Mutating a minibinder against ribosomal RNA methyltransferase H

The target is ribosomal RNA large subunit methyltransferase H from a Paracoccaceae bacterium. Its site is an exposed strand, flanked by a helix and by loops rich in arginine and lysine.

Target sequence: MHIHICAVGRMKRGPTLDLCADYQQRFNRNGRLLGFKTINLIEIETKTKSDQEMEAQSLERLIPKGTTLIGLDEFGEQLNSTEFAHLLKDMREQNKSDLGFVIGGADGLSPKFKSSCTKLISFGRMVWPHMLVRVMLSEQLYRASTILLKSPYHRV

Starting binder, 89 residues: GEDEKNILRIQDGNRIIEFEYDPDNPEDDLEILEELAREVFPEDDVSVEKASDGTIVITNENGDVLFRIETTGELVSISELKDTLKKFQ

Co-folded model of the target and the binder:
Amino acid sequence: MHIHICAVGRMKRGPTLDLCADYQQRFNRNGRLLGFKTINLIEIETKTKSDQEMEAQSLERLIPKGTTLIGLDEFGEQLNSTEFAHLLKDMREQNKSDLGFVIGGADGLSPKFKSSCTKLISFGRMVWPHMLVRVMLSEQLYRASTILLKSPYHRV
Amino acid sequence: GEDEKNILRIQDGNRIIEFEYDPDNPEDDLEILEELAREVFPEDDVSVEKASDGTIVITNENGDVLFRIETTGELVSISELKDTLKKFQ
């Protein structure tokens, strides 16, 4: 199963990009044992005056057809790390070819785009910068892989 | 048509960056295009200019043309671009 992180905005070189790369690389090593392909990162570079509908159109153009979409939204379902790991396992067991996690821009995902998502999830009720959400998602993907391998990273 | 938009797609391994640029708004787009060019050529002091024929030209500090972007709706691969340029260096 291919996993895509689909995001509005280019993450510039720096500590946040390095953290994302590190967690994604750690996931990729474990994922090979779990039936997951290397994580793909899809980024829409935006102009200062872009809006949610323009962002949604750009994402729709780049995301592979037939991708199962999980949107990150502040009002989405809150999962613990074990529930998130089971979500990944369930998608692989259903023989999904492509699973996409979608992170909107500063104003979030458009309502129309959210309606096309199979599920909306949340990292809690706090407002997070969307670049930091990418770091948290990358860490949780790695953590989920350790749960599924029963590796000693996640502590119950 | 809907495929006549100027789209730059940059692929570096498993990372894809897309930018839709407008040839009628060159100042803001050239700045972003220059940032994207620095992703491709991190060891060079690159600049990006729009030529009179509508093409985008990437040059180094010596004035050498590193690449010319002639795209409307065309996918541009940075990995292919880097490999092509290595053959000429």

The binder pairs its second strand with the target's Leu41 to Glu45 and sets its first helix beside the target's loop from Arg10 to Arg13. All structures and outcomes here are computed, not measured. Each variant is compared with the parent, the best design so far. Mutated residues belong to the binder, and the partners they touch belong to the target.

Problem: Arg15, in the binder's second strand, forms a salt bridge with Glu43, hydrogen bonds to the Met11 backbone and rests on Leu41. What does Arg15→Trp do?

Solution: Computed binding goes down sharply, and no reliable complex emerges. Tryptophan can cover a hydrophobic surface, but it probably cannot replace a long, charged side chain that reaches both polar partners.

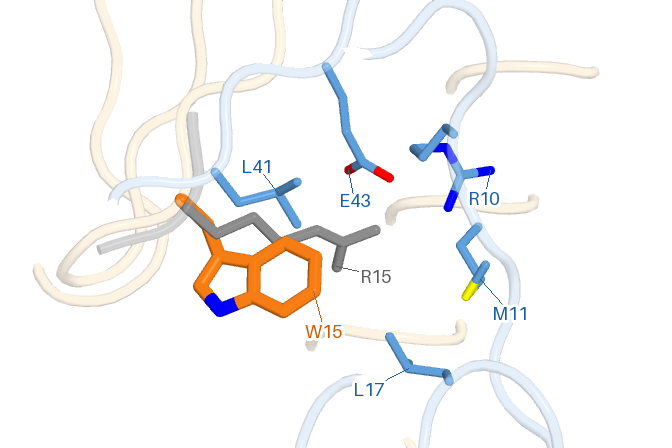
Arg15→Trp near the target's Met11, Leu41 and Glu43, with the old side chain gray, the new one orange and target residues blue. Throughout, dashed lines are the polar contacts of just the one model drawn; the text counts only contacts that most of the models share.

Problem: Glu18 makes backbone hydrogen bonds with Glu43 and Glu45, touches Ile44 and Leu62, and forms a salt bridge with Arg61. How does the shorter acid of Glu18→Asp compare?

Solution: Predicted binding is essentially unchanged, and the parent stays. Aspartate keeps the backbone bonds and the Leu62 contact but loses Ile44 and Arg61, suggesting that this salt bridge is dispensable.

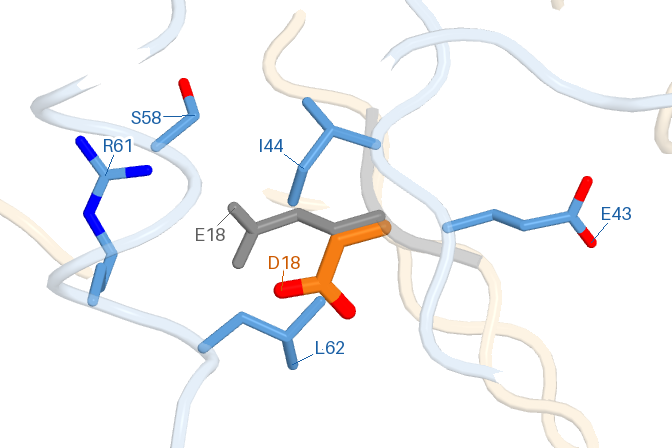
Glu18→Asp beside the target's Ile44, Arg61 and Leu62.

Problem: In the binder's first helix, Ile32 lies against Glu45, while Glu35 sits near that same acid and forms salt bridges with Arg10 and Lys12. What follows from Ile32→Gln with Glu35→Tyr?

Solution: The pair is strongly disfavored by the calculation, which cannot place the binder with confidence. Losing an acid beside the basic loop may be responsible, as may losing the isoleucine's packing.

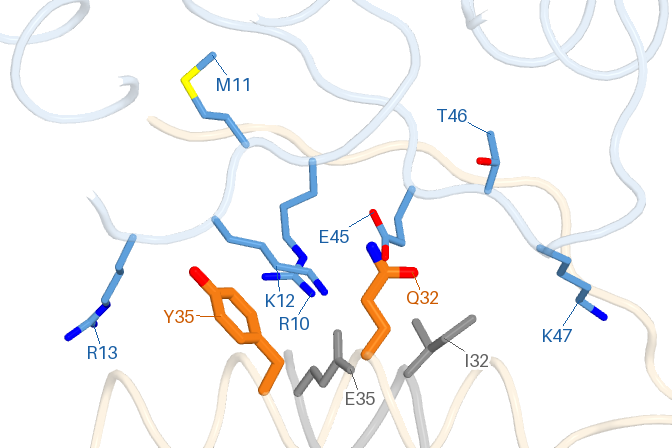
Ile32→Gln and Glu35→Tyr laid onto the parent's pose, near the target's Arg10, Lys12 and Glu45.

Problem: Arg15 links Met11, Leu41 and Glu43, and Glu35 pairs with Arg10 and Lys12. How does Arg15→Ala fare with Glu35→Tyr?

Solution: Predicted binding is greatly reduced, leaving the pose uncertain. Both mutations remove salt bridges, so neither can be singled out, though the result fits a need for arginine at position 15.

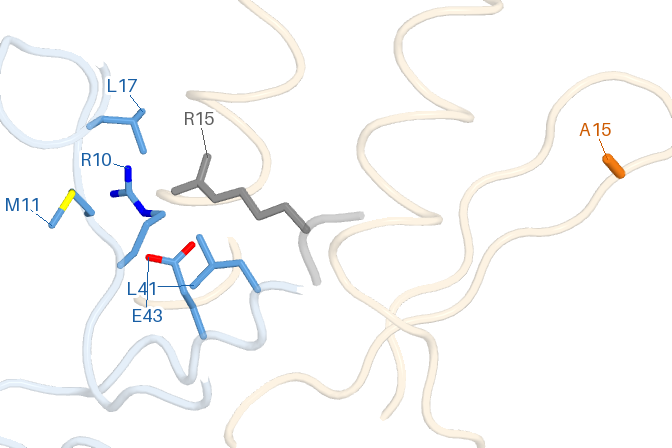
Arg15→Ala laid onto the parent's pose, near the target's Met11, Leu41 and Glu43.

Problem: Arg9, in the binder's first strand, touches Leu62 and lies near the like-charged Arg61. Glu39, in the helix, forms salt bridges with Arg10 and Arg13. What about Arg9→Asp with Glu39→Tyr?

Solution: Computed binding drops steeply, with no dependable pose. Any relief of repulsion near Arg61 may be outweighed by the lost salt bridges or the lost Leu62 contact.

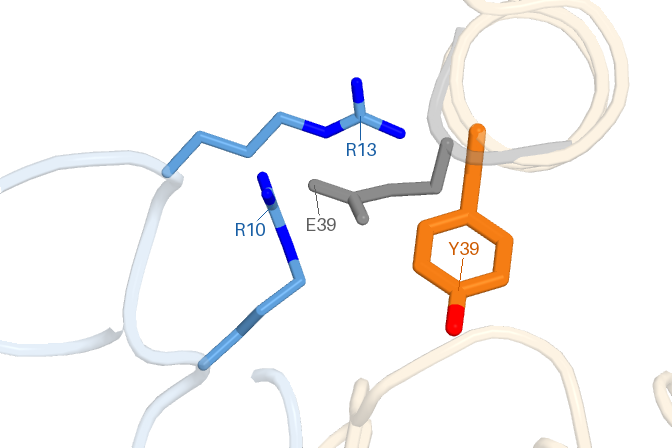
Glu39→Tyr laid onto the parent's pose, beside the target's Arg10 and Arg13.

Problem: Arg9 sits by Arg61 and Leu62, and Ile16 pairs through its backbone with Leu41 and Glu43. What happens with Arg9→Glu and Ile16→Trp?

Solution: The calculation heavily disfavors this variant and settles on no clear complex. Tryptophan may crowd the paired strands, but both variants with an acid at position 9 fare badly, so the cause stays open.

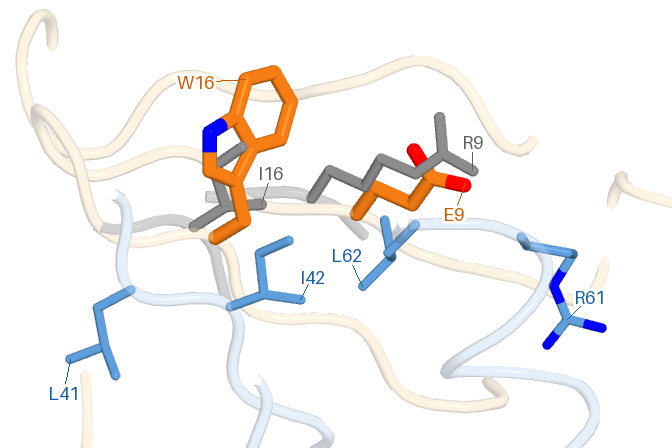
Arg9→Glu and Ile16→Trp near the target's Leu41, Ile42, Arg61 and Leu62.

Problem: Phe19, in the second strand, lies against Glu45 and Lys47. What is the effect of Phe19→Asn?

Solution: Predicted binding falls a long way, and the placement becomes unreliable. The ring probably supplies a broad surface for the carbon portions of these charged side chains, which a small amide cannot match.

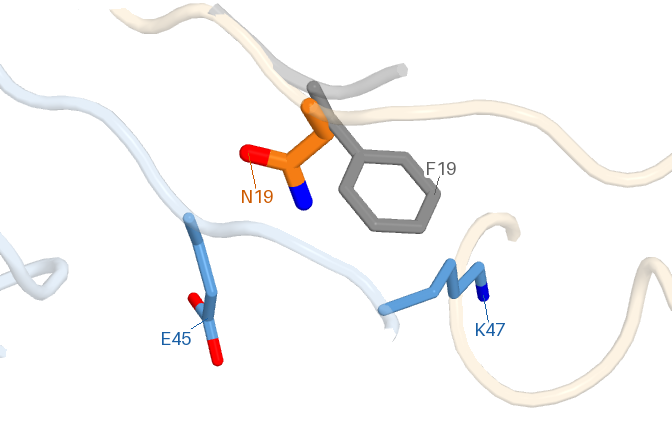
Phe19→Asn beside the target's Glu45 and Lys47.

Problem: The helix residue Asp29 forms a salt bridge with Lys47, as Glu39 does with Arg10 and Arg13. How do Asp29→Ser and Glu39→Trp fare together?

Solution: Computed binding goes far down, without a trustworthy pose. Removing both acids plausibly weakens the attraction to these basic loops, though their separate shares are unknown.

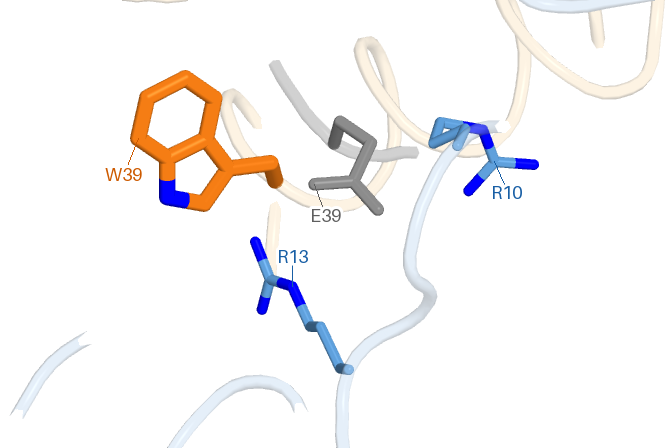
Glu39→Trp laid onto the parent's pose, beside the target's Arg10 and Arg13.

Problem: Asn14, in the loop before the second strand, touches Thr38 and shares a backbone hydrogen bond with Leu41. Phe19 rests on Glu45 and Lys47. What comes of Asn14→Pro with Phe19→Leu?

Solution: Predicted binding is much reduced, and no convincing complex forms. Proline restricts the backbone and might distort the strand's start, while leucine offers less surface than phenylalanine. Either could matter.

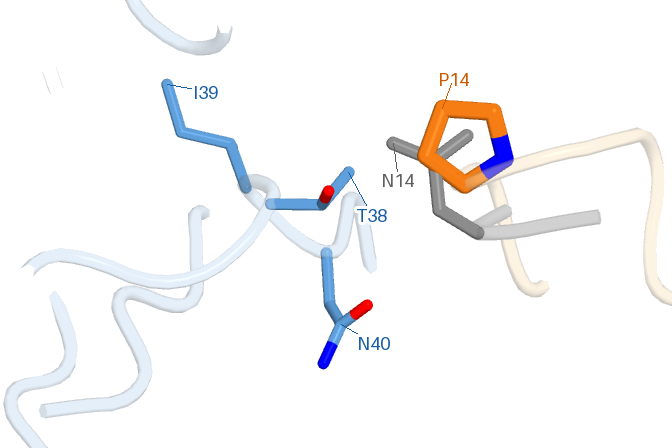
Asn14→Pro near the target's Thr38, Ile39 and Asn40.

Problem: In the second strand, Ile17 touches Arg10, and Glu20 forms a salt bridge with Arg61. What do Ile17→Thr and Glu20→Ile do?

Solution: Predicted binding is improved, and this variant becomes the parent. Thr17 touches and hydrogen bonds with both Arg10 and Glu43. Ile20 gives up the salt bridge, but its backbone bonds to Glu45 and Thr46. The binder's Glu18 gains a hydrogen bond to Ser58, while its Phe19 and Asp29 lose Lys47 and its Ile32 loses Glu45. A hydroxyl between charged partners and longer strand pairing could both help.

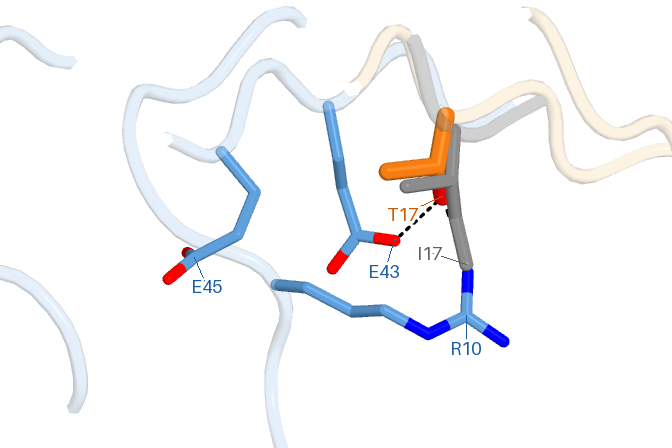
Ile17→Thr among the target's Arg10, Glu43 and Glu45.

Problem: Ile16 pairs with the backbone of Leu41 and Glu43, and Leu36, in the helix, only grazes Arg10. What is the result of Ile16→Lys with Leu36→Ile?

Solution: Computed binding goes up, and both mutations are carried forward. Lys16 preserves the backbone bonds, and Ile36 settles against Arg10. The binder's Ile20 trades its hydrogen bond with Thr46 for packing and pairs with the Lys47 backbone, while its Glu31 loses Lys47. Closer packing and extended pairing may explain the gain, but neither mutation is tested alone.

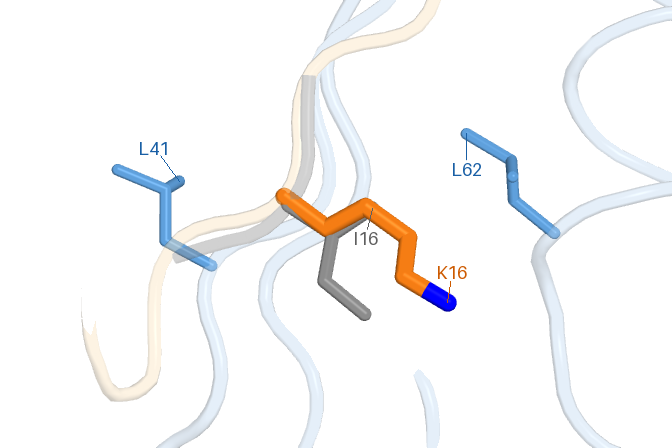
Ile16→Lys near the target's Leu41 and Leu62.

Problem: Arg15 still holds Met11, Leu41 and Glu43, and now also lies against the like-charged Arg10. Pro42, in a binder loop, just brushes Arg13. How does Arg15→Asn with Pro42→His turn out?

Solution: It is strongly disfavored by the calculation, and the pose is in doubt. Asparagine probably lacks the reach and charge to replace arginine, consistent with the earlier substitutions here, although the histidine may contribute.

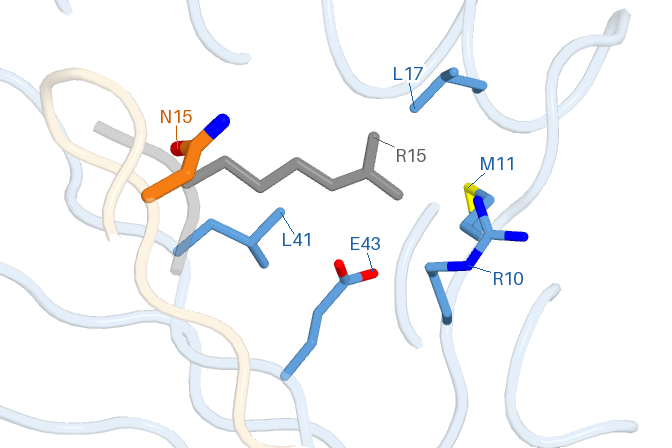
Arg15→Asn near the target's Arg10, Met11, Leu41 and Glu43.

Problem: Glu39 now forms a salt bridge with Arg10 and rests against Arg13. What does Glu39→Asp change?

Solution: Predicted binding is sharply reduced. Asp39 makes a salt bridge and a backbone hydrogen bond with Arg13 but loses Arg10. The binder's Glu35 gains a salt bridge with Lys12, and its Asp22 loses contact with Thr48. Charge alone seems insufficient, with glutamate's length probably needed to reach Arg10.

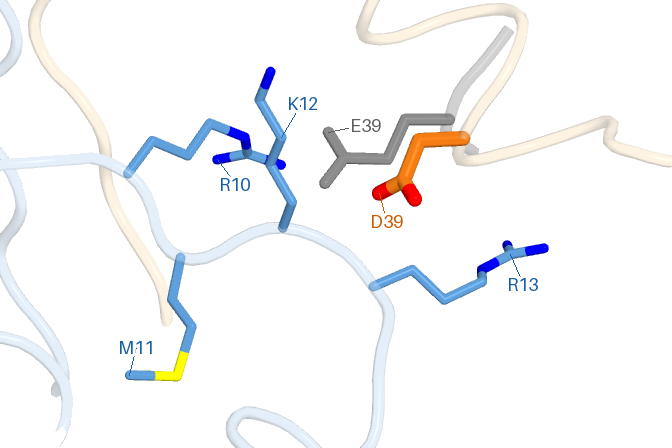
Glu39→Asp beside the target's loop from Arg10 to Arg13.

Problem: Asn14 keeps its backbone bond with Leu41, and Glu35 in this parent forms a salt bridge with Lys47. What about Asn14→Asp with Glu35→Lys?

Solution: Computed binding goes down steeply, with no secure placement. Lysine among the target's basic residues is likely to be repelled, though the new aspartate cannot be ruled out as a cause.

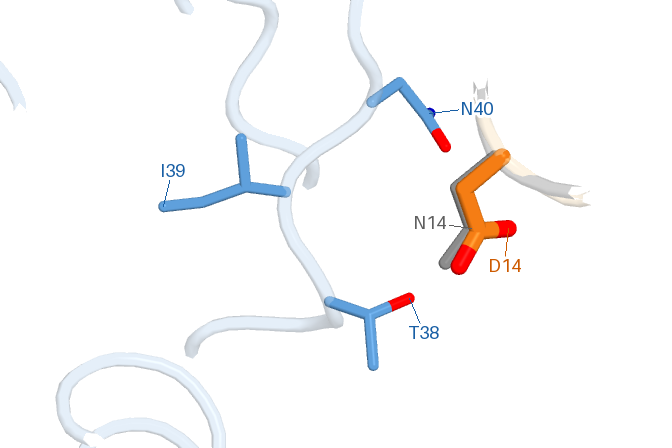
Asn14→Asp near the target's Thr38, Ile39 and Asn40.

Problem: Ala37, in the first helix, makes no lasting contact with the target. What does Ala37→Val do?

Solution: The calculation favors it, making it the new parent. Val37 makes no lasting contact either, but the binder's Glu35 switches its salt bridge from Lys47 to Lys12. The helix may shift subtly, although the contacts do not really explain the gain.

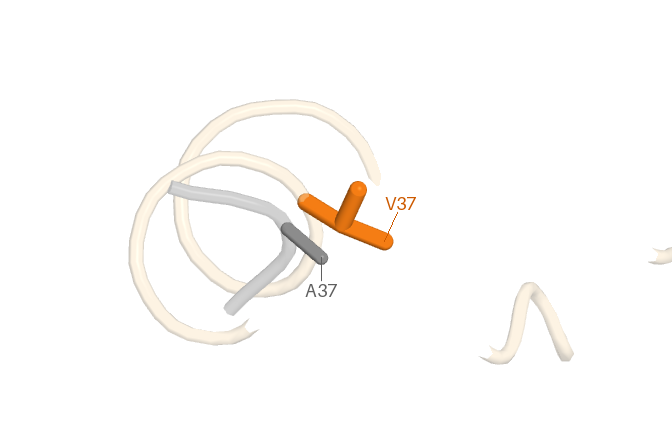
Ala37→Val, with no target residue close enough to be drawn.

Problem: Glu18 pairs with the backbone of Glu43 and Glu45, hydrogen bonds to Ser58, forms a salt bridge with Arg61 and touches Leu62. How does Glu18→Leu fare?

Solution: Predicted binding is greatly reduced, and no firm pose is found. Since aspartate is tolerated in the starting design without the salt bridge, this spot probably wants a polar or acidic group more than that particular bond.

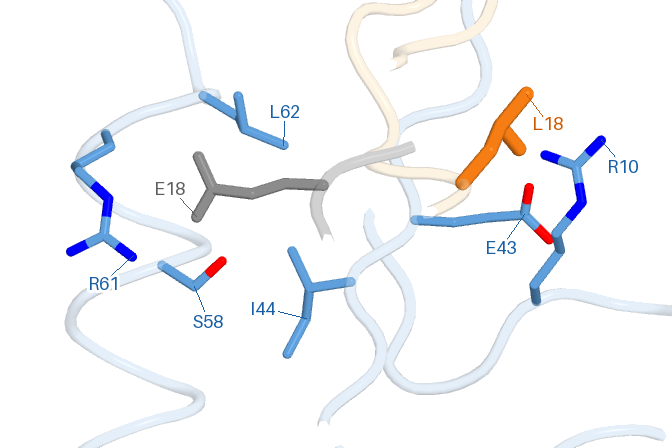
Glu18→Leu laid onto the parent's pose, near the target's Ser58, Arg61 and Leu62.

The best design overall carries Ile16→Lys, Ile17→Thr, Glu20→Ile, Leu36→Ile and Ala37→Val. Its predicted binding is much improved over the start, and its interface is modelled with confidence.

Final binder: GEDEKNILRIQDGNRKTEFIYDPDNPEDDLEILEEIVREVFPEDDVSVEKASDGTIVITNENGDVLFRIETTGELVSISELKDTLKKFQ

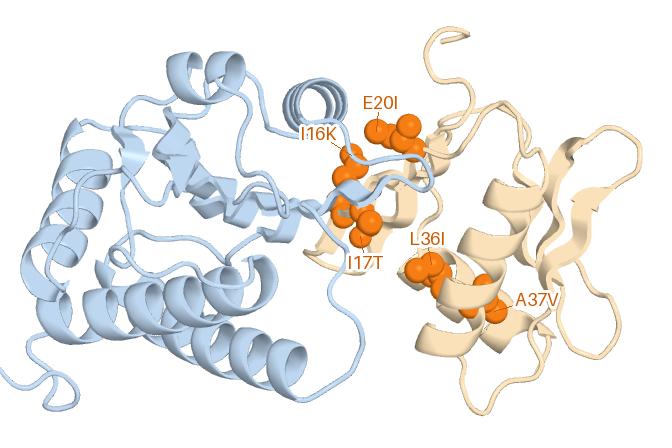
The final complex, with the target pale blue, the binder pale orange and the side chains that differ from the start as orange spheres.

The predictions favor a binder strand, positions 14 to 20, paired with the target's backbone from Leu41 to Lys47. Along it they favor arginine at 15 for the target's Met11 and Glu43, an acid at 18 facing the target's helix, and phenylalanine at 19 against Arg10 and Glu45. Threonine at 17 bridging Arg10 and Glu43, isoleucine at 20 against Thr46 and Met54, lysine at 16 and isoleucine at 36 also suit the site, though each is favored only as part of a pair.

On the binder's helix, the predictions favor glutamate at 39 reaching the target's Arg10, valine at 37 and, less certainly, glutamate at 35 near Lys12. They argue against replacing the binder's Arg15, shortening its Glu39, or putting leucine at 18 or asparagine at 19. Stripping acids from the helix also looks unfavorable, though that evidence comes only from combined mutations.